# Designing a nanobody against a DUF4177 domain-containing protein

The target is a DUF4177 domain-containing protein from Chloroflexota: MTHWRYRITTHTVADIRKQVPGSEQVEDVPPTIFCDDQGACYFDAAPNRLTDAIVSLLDQVGEEGWELVQIAFRPHEMVAFWKQPV

The starting nanobody, numbered sequentially along its chain: QVQLVESGGGLVQAGGSLRLSCAASESLSSFNALGWFRQAPGPEREFVATIIKRNGNTYYRNSVKGRFTISRDNAKNTVYLQMNNMKPEDTAVYYCAAISYDRDRPFSPYYYWGQGTQVTVSS

The two are predicted to dock like this:
């Protein structure tokens, strides 16, 4: 029977931007996503230094054997929820 | 106070063309994305088209691809929607929309909406 251990990590905008040199530039923002009431979503997939910085942070925790479950955003921080088998 | 004002709506025959304009009260460069939504009787607003500031990329609802084109004129602070080969199902109130982000609060965007302009396509 598989049991799970859970972990929560919190990352400020400042911490995220430090992951990639120059990601502190003002112009990089989260990918723009427009969704309509029927659930069709349109997504800007172009390269984005902020998302690269987020991936770098996630990879650091993932290298410790944690699987990402969910991310929640507050205005100026990202909260990530992780699980690991015990 | 950001204001978006749509114009150019009206009656058009099926197969015809119409161009919508959206005048912004601020420079278009202050928004991260600009777009058009529409609302027919009954359902909530549906996405039509968007143009992204940082790279100029455009995205369209599948049902309007190849018929509608979003564009902007930064000197006039105006966003356009060129609608060609119009169909009765395009009948709706069309809304201009904009999104902006605060660098220090990038995960809580601000949304802005115009008042809407009626477009009616007769058969």
């Amino acid at each position: 029977m598989t049991h799970w251990r859970y972990r929560i990590t919190t990352h400020t905008v400042a911490d995220i931007r430090k992951q990639v040199p120059g990601s502190e530039q003002v112009e990089d923002v989260p990918p723009t996503i427009f969704c309509d009431d029927q659930g069709a979503c349109y997504f800007d997939a172009a390269p984005n230094r902020l998302t690269d910085a987020i991936v770098s942070l996630l990879d650091q925790v993932g290298e410790e054997g944690w699987e990402l479950v969910q991310i929640a955003f507050r205005p100026h921080e990202m909260v990530a929820f992780w699980k690991q088998p015990v | 106070q950001v204001q978006l004002v749509e114009s150019g709506g009206g009656l058009v025959q099926a197969g015809g063309s119409l161009r919508l304009s959206c005048a912004a009260s601020e420079s278009l460069s202050s928004f991260n994305a600009l777009g058009w939504f529409r609302q027919a009787p009954g359902p909530e607003r549906e996405f039509v088209a968007t143009i992204i500031k940082r790279n100029g990329n455009t995205y369209y609802r599948n049902s309007v691809k190849g018929r509608f084109t979003i564009s902007r004129d930064n000197a006039k602070n105006t966003v356009y929607l060129q609608m060609n080969n119009m169909k009765p199902e395009d009948t709706a109130v069309y809304y201009c929309a904009a999104i902006s982000y605060d660098r220090d609060r990038p995960f809580s965007p601000y949304y802005y909406w115009g008042q809407g302009t009626q477009v009616t396509v007769s058969s």

All structures and binding effects described here come from computational prediction, and none has been measured.

Variant 1. Problem: What do the binder mutations Tyr59→Ser and Pro106→Phe do? Solution: They are predicted to destabilize the complex severely, leaving no reliable binding pose. In the parent, Tyr59 lies against target Phe43 and hydrogen bonds to target Asp44, while Pro106 meets target Val13 and Pro30. Serine may be too short, or phenylalanine may distort the CDR3 loop. The starting design remains the parent.

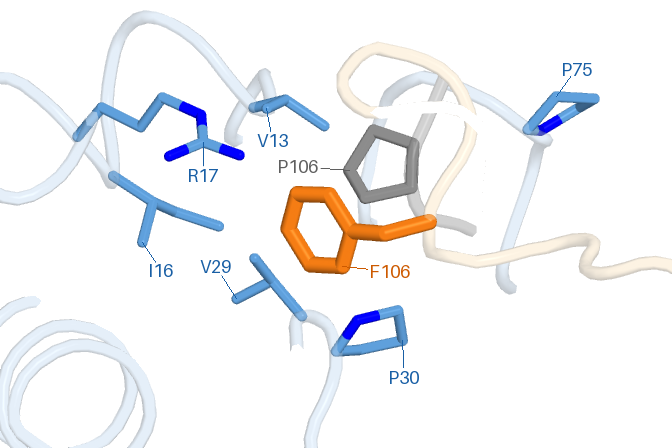
Pro106→Phe, with the old side chain in gray, the new one in orange and target residues including Val13 and Pro30 in blue. Only one of the repeated predictions is pictured each time, with dashes for its possible hydrogen bonds; a bond that most other predictions lack is treated as absent in the text.

Variant 2. Problem: How does the binder fare with Ala33→Arg and Tyr59→Val? Solution: It scores above the parent, and both mutations carry forward. Ala33 rested on target Thr32 and Phe34, whereas arginine hydrogen bonds to the target backbone at Pro30 and Thr32 and touches target Ile33. Val59 trades tyrosine's contacts for target Ile33 and Tyr42. Binder Phe47 and Thr50 also gather around target Ile33, so the new bonds and packing may outweigh a lost salt bridge between binder Arg61 and target Asp36.

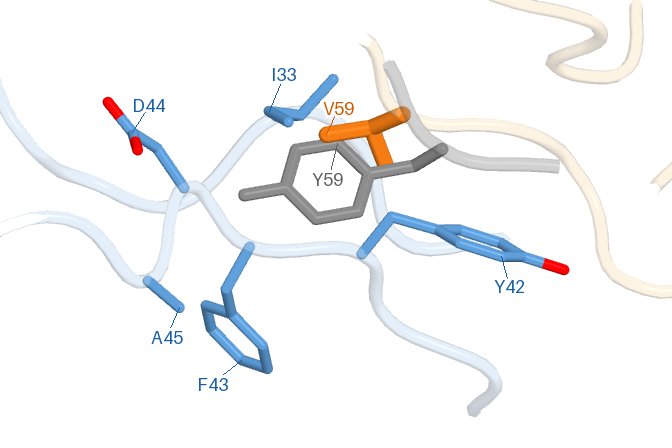
Tyr59→Val beside target Ile33, Tyr42, Phe43 and Asp44.

Variant 3. Problem: What follows from Thr50→Gly and Tyr101→Phe? Solution: The predicted effect is negative, so the parent stays. Binder positions 47 and 50 lose contact with target Ile33, and binder Arg54 loses a salt bridge to target Asp28. Phe101 keeps tyrosine's packing against target Val29 and Pro30, although its missing hydroxyl could still matter.

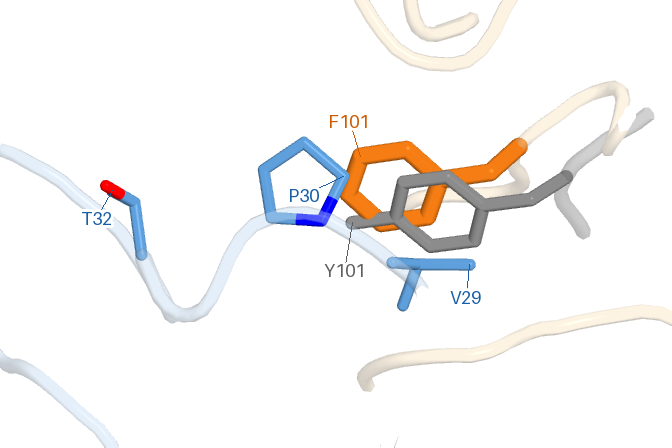
Tyr101→Phe with target Val29, Pro30 and Thr32.

Variant 4. Problem: What is the effect of Arg33→Ile with Ser108→Asn? Solution: The variant is expected to be a much weaker binder. Its pose shifts: Ile33 of the binder lands on target Val20 and Pro21, and position 108 leaves target Pro75 to hydrogen bond with target Lys18. Isoleucine's side chain cannot reproduce arginine's bonds to the target backbone, which may have helped position the nanobody.

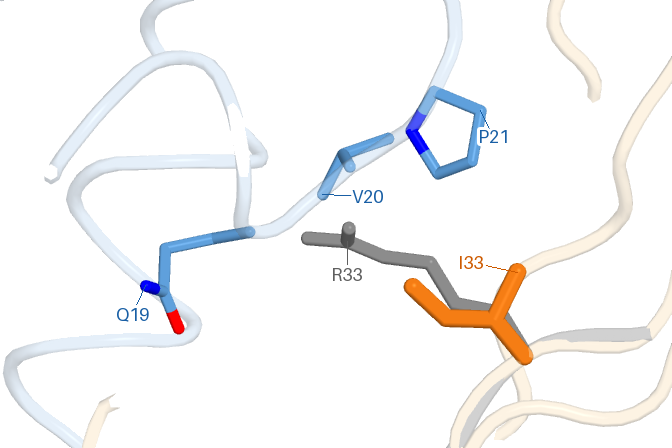
Arg33→Ile near target Gln19, Val20 and Pro21, with the old binder laid onto the new pose.

Variant 5. Problem: How do two aromatic mutations, Arg54→Phe and Val59→Trp, perform? Solution: They score far below the parent, and the binder cannot be placed with confidence. Arg54 formed salt bridges with target Asp28 and Asp44, which phenylalanine cannot do. Tryptophan may also crowd the spot where valine met target Ile33 and Tyr42.

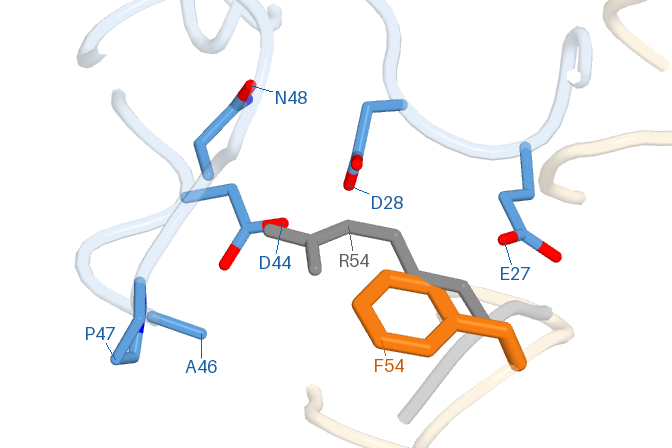
Arg54→Phe near target Glu27, Asp28 and Asp44, with the variant laid onto the parent's pose.

Variant 6. Problem: What happens with Leu34→Phe and Phe107→Trp in the binder? Solution: The pair is predicted to stabilize the complex, and this variant becomes the parent. Trp107 keeps phenylalanine's contacts with target Ile16, Pro30, Phe73, Pro75 and Glu77, including a backbone hydrogen bond to Pro75, and exchanges target Ile54 for His76. Binder Asn57 gains a hydrogen bond to target Asp44 as binder Arg54 loses its salt bridge there. The broader ring may suit this largely nonpolar patch. Binder position 34 makes no lasting target contact in either form, but it could contribute from within the fold.

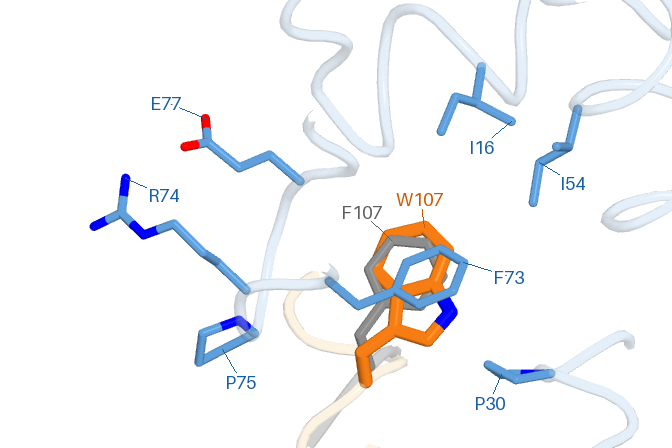
Phe107→Trp among target Ile16, Pro30, Ile54, Phe73 and Pro75.

Variant 7. Problem: Where do Tyr101→Met and Asp104→Arg lead? Solution: The predicted effect is strongly negative, with no dependable pose. Methionine removes the flat ring that lay against target Val29 and Pro30. Asp104 only grazed target Val13, Pro75 and His76, so any harm from reversing its charge might come through the loop's shape.

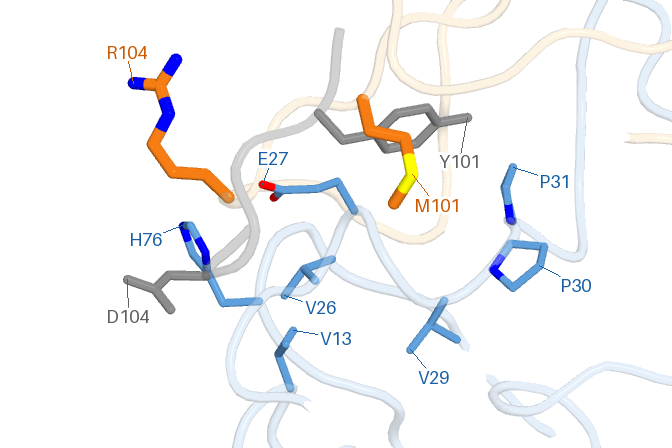
Tyr101→Met and Asp104→Arg with target Val13, Val29, Pro30 and His76.

Variant 8. Problem: What comes of Thr50→Met and Val59→Ile? Solution: The variant scores about level with the parent, which is retained. Met50 touches target Ile33 as threonine did, and Ile59 adds that residue to its contact with target Tyr42. Binder Ile52 loses its own contact with target Ile33, so the packing seems to be redistributed with little net gain.

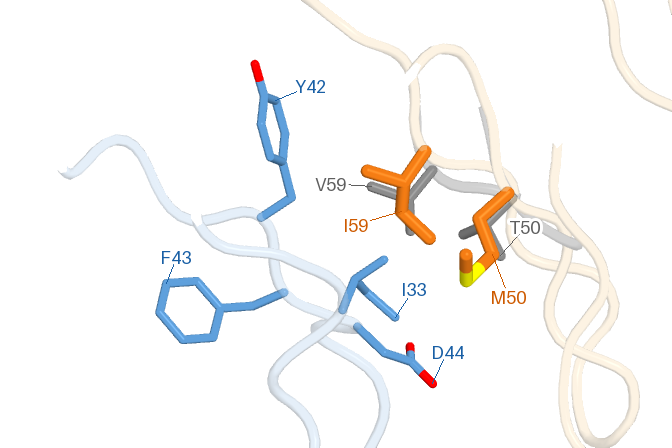
Val59→Ile and Thr50→Met beside target Ile33, Tyr42, Phe43 and Asp44.

Variant 9. Problem: How does the complex respond to Ile52→Leu and Val59→Leu? Solution: It is predicted to be greatly destabilized. Ile52 sat against target Ile33 and Asp44, but Leu52 only brushes target Val29 and Asp44. Leu59 keeps target Tyr42 and adds target Phe34, while binder Asn55 loses its hydrogen bond to target Asp44. Since all these side chains are hydrophobic, shape is the likelier cause: leucine branches farther from the backbone than valine or isoleucine.

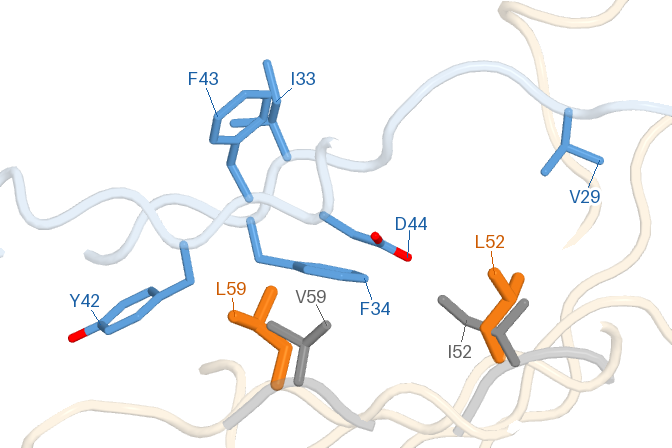
Val59→Leu and Ile52→Leu with target Ile33, Phe34, Tyr42 and Asp44.

Variant 10. Problem: What do Asp104→Glu and Pro106→Met change? Solution: A far weaker binder is expected, and no convincing pose emerges. Glutamate preserves the charge at a position with little target contact. Methionine removes the proline ring that met target Val13 and Pro30 and probably stiffened CDR3, though the two effects cannot be separated.

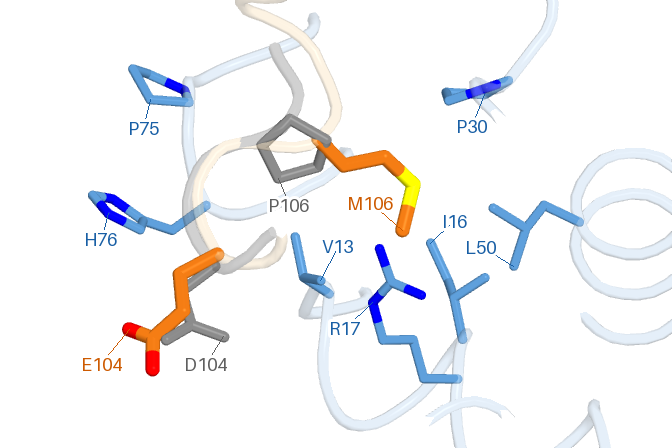
Pro106→Met and Asp104→Glu near target Val13, Pro30, Pro75 and His76.

Variant 11. Problem: How does Tyr101→Arg with Pro106→Arg compare? Solution: It scores far below the parent and has no trustworthy pose. Both original rings touched target Pro30, with target Val29 and Val13 alongside. Long, charged side chains are probably a poor match for that nonpolar surface.

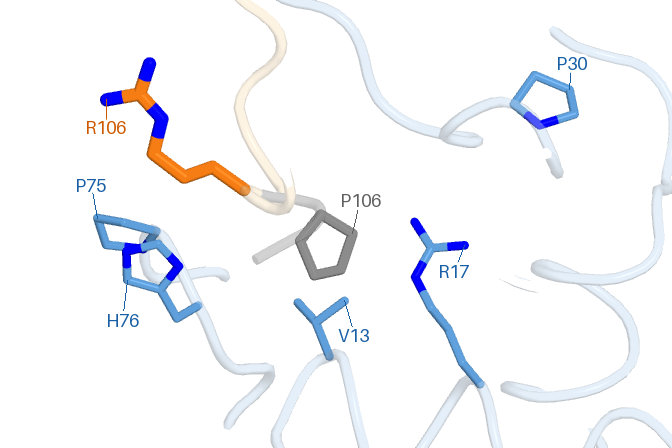
Pro106→Arg with target Val13, Arg17 and Pro30.

Variant 12. Problem: What about Tyr101→Ile and Pro106→Gly? Solution: The predicted effect is again sharply negative, and the binder's placement is uncertain. Isoleucine lacks tyrosine's flat face for target Val29 and Pro30, while glycine offers target Val13 no side chain and may loosen the loop. Added charge is evidently not the only way to upset these positions.

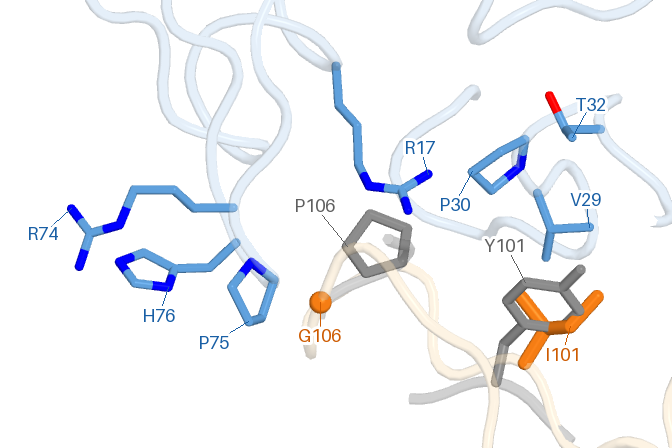
Pro106→Gly and Tyr101→Ile near target Val29, Pro30 and Pro75, with the variant laid onto the parent's pose.

Variant 13. Problem: What results from Asn55→Asp and Trp107→Phe? Solution: They are predicted to destabilize the complex substantially. The pose shifts, and position 55 loses its hydrogen bond to target Asp44, plausibly because the two aspartates repel. Phe107 stays on the same patch, exchanging target Pro30 and His76 for target Leu50 and Ile54.

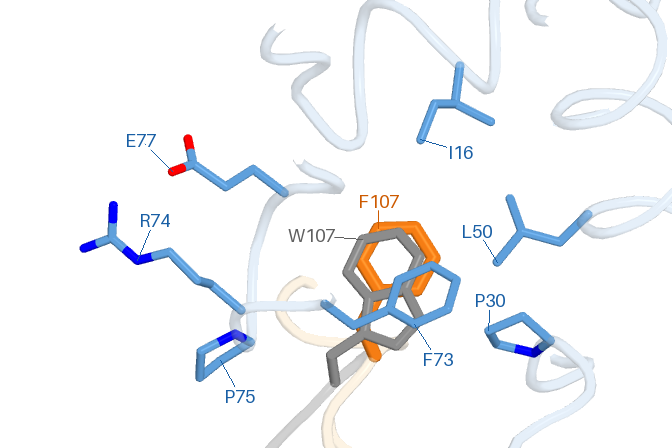
Trp107→Phe among target Ile16, Pro30, Leu50, Phe73 and Pro75.

Variant 14. Problem: How do Arg33→Gly and Arg105→Leu affect the design? Solution: It is expected to bind much more weakly. In the parent, Arg33 lies against target Ile33 and hydrogen bonds to its backbone, whereas glycine merely skims target Phe34. Binder Phe47 also loses both of those target residues. Leu105 keeps target Pro75 and adds target His76, so the contacts point more toward position 33.

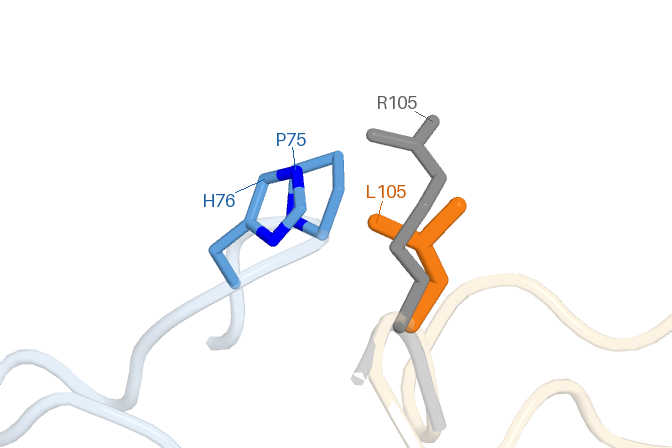
Arg105→Leu beside target Pro75 and His76.

Variant 15. Problem: What does pairing Arg103→Glu with Trp107→Phe do? Solution: The variant scores far below the parent, without a credible pose. Arg103 hydrogen bonded to target Arg17 through its own backbone and also bonded to the backbone of target Glu24. Glutamate's side chain cannot donate such a bond and may be repelled by that acidic loop. Losing tryptophan's broader ring could add to the cost.

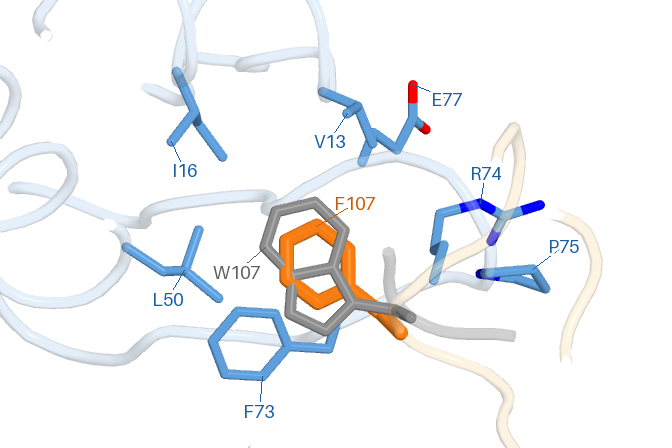
Trp107→Phe with target Val13, Ile16, Leu50, Phe73 and Pro75.

Variant 16. Problem: What is the outcome of Arg54→Asp and Asn57→Asp? Solution: The predicted effect is heavily negative, and the pose is unresolved. Arg54 touched target Glu27 and formed a salt bridge with target Asp28, while Asn57 hydrogen bonded to target Asp44. Both mutations bring negative charge toward acidic residues, making repulsion a likely explanation.

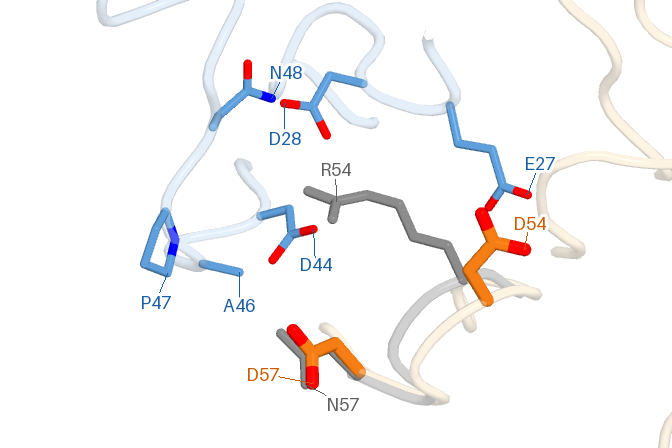
Arg54→Asp and Asn57→Asp near target Glu27, Asp28 and Asp44, with the variant laid onto the parent's pose.

Variant 17. Problem: How does the binder take to Asn57→Tyr and Trp107→Ile? Solution: It is expected to be far weaker, with no well-defined pose. Tyrosine may be too bulky to preserve asparagine's bond to target Asp44. Isoleucine probably cannot span the surface that tryptophan covered around target Pro30, Phe73 and Pro75.

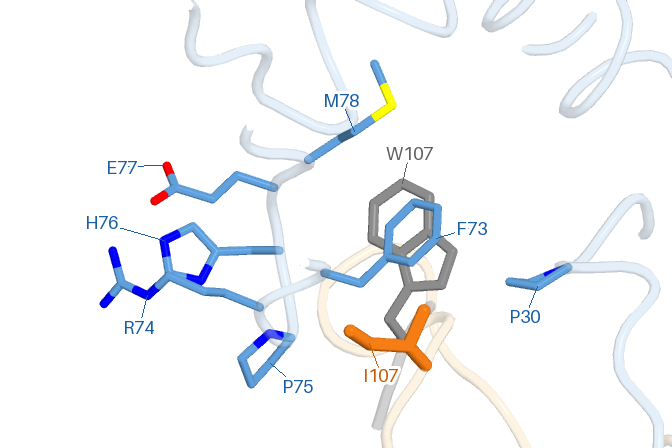
Trp107→Ile near target Pro30, Phe73 and Pro75, with the variant laid onto the parent's pose.

Variant 18. Problem: What do Ile52→Val and Arg103→Lys bring? Solution: They are predicted to destabilize the complex greatly. Val52 loses target Ile33 and scarcely reaches target Asp44, and binder Arg33 also lets go of target Ile33. Lys103 keeps the backbone bond to target Arg17 but loses the bond to target Glu24, suggesting that charge alone may not replace arginine.

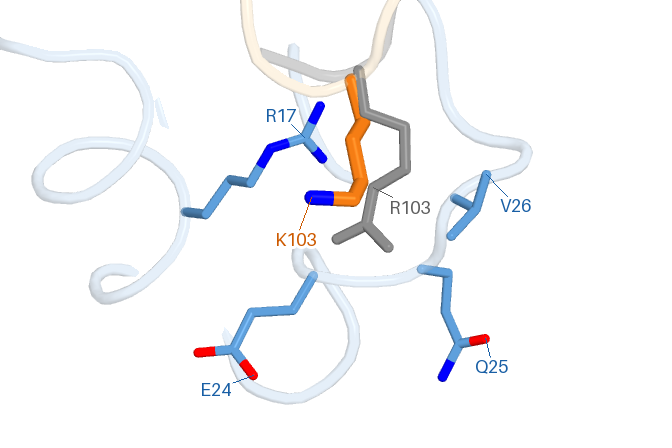
Arg103→Lys with target Arg17, Glu24, Gln25 and Val26.

Variant 19. Problem: What happens when Thr50→Gly is combined with Ile52→Val? Solution: The predicted effect is positive, and both mutations are kept. Gly50 has only a glancing contact with target Ile33, but Val52 maintains isoleucine's packing against target Ile33 and Asp44. Binder Arg33 gains a salt bridge to target Glu27 and moves its hydrogen bonding from the backbone of target Ile33 to that of Pro30 and Thr32. The smaller side chains may let this target loop settle differently. Each mutation appeared earlier in a lower-scoring variant, so either they help jointly or their earlier partners caused those losses.

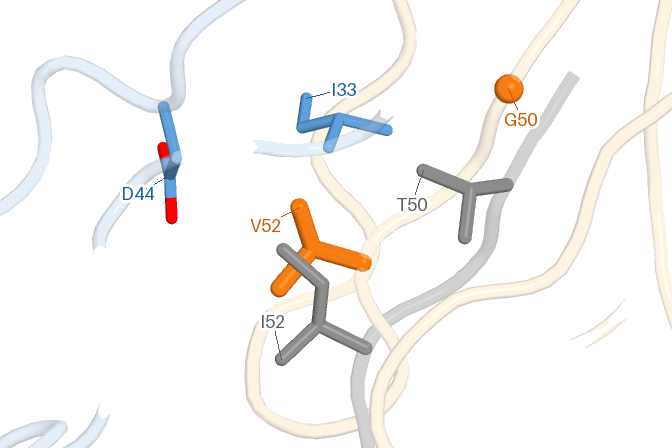
Ile52→Val and Thr50→Gly beside target Ile33 and Asp44.

Variant 19 is the best design overall and scores far above the start, with a confidently predicted interface. It carries Ala33→Arg, Leu34→Phe, Thr50→Gly, Ile52→Val, Tyr59→Val and Phe107→Trp.

Its sequence is: QVQLVESGGGLVQAGGSLRLSCAASESLSSFNRFGWFRQAPGPEREFVAGIVKRNGNTVYRNSVKGRFTISRDNAKNTVYLQMNNMKPEDTAVYYCAAISYDRDRPWSPYYYWGQGTQVTVSS

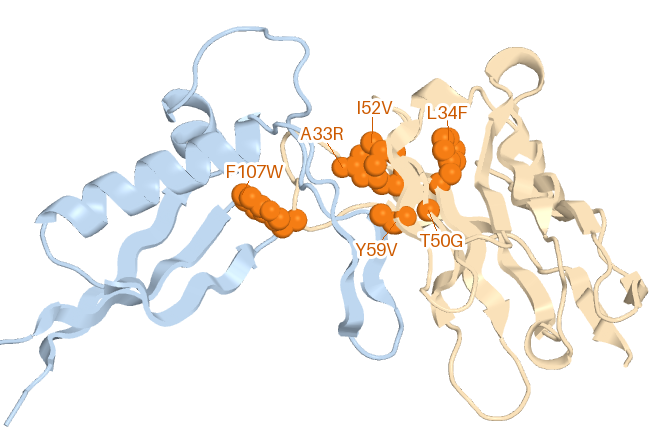
The whole final complex, with the target in pale blue, the binder in pale orange and side chains that differ from the start as orange spheres.

What does this target want from a binder? Mutations came in pairs, so preferences at single positions are inferences. In CDR3, the predictions favor rings around target Pro30: Tyr101, Pro106 and a large aromatic at 107, where tryptophan also reaches target Ile16, Phe73 and Pro75. Every variant that replaces Tyr101 or Pro106 scores lower.

Around target Ile33, Phe34 and Tyr42, the predictions favor closely fitted hydrophobic packing. Binder Phe37, Phe47 and Ile99 cover target Phe34, valine or isoleucine suits binder position 59, and Gly50 and Val52 do well together. Arginine is favored at binder position 33, where it can reach both the target backbone and target Glu27.

Facing the target's acidic Glu24, Glu27, Asp28 and Asp44, the predictions favor the binder's hydrogen bond donors Arg54, Asn55, Asn57 and Arg103. They argue against acidic side chains at those positions, against paired leucines at 52 and 59, and against giving up the rings in CDR3.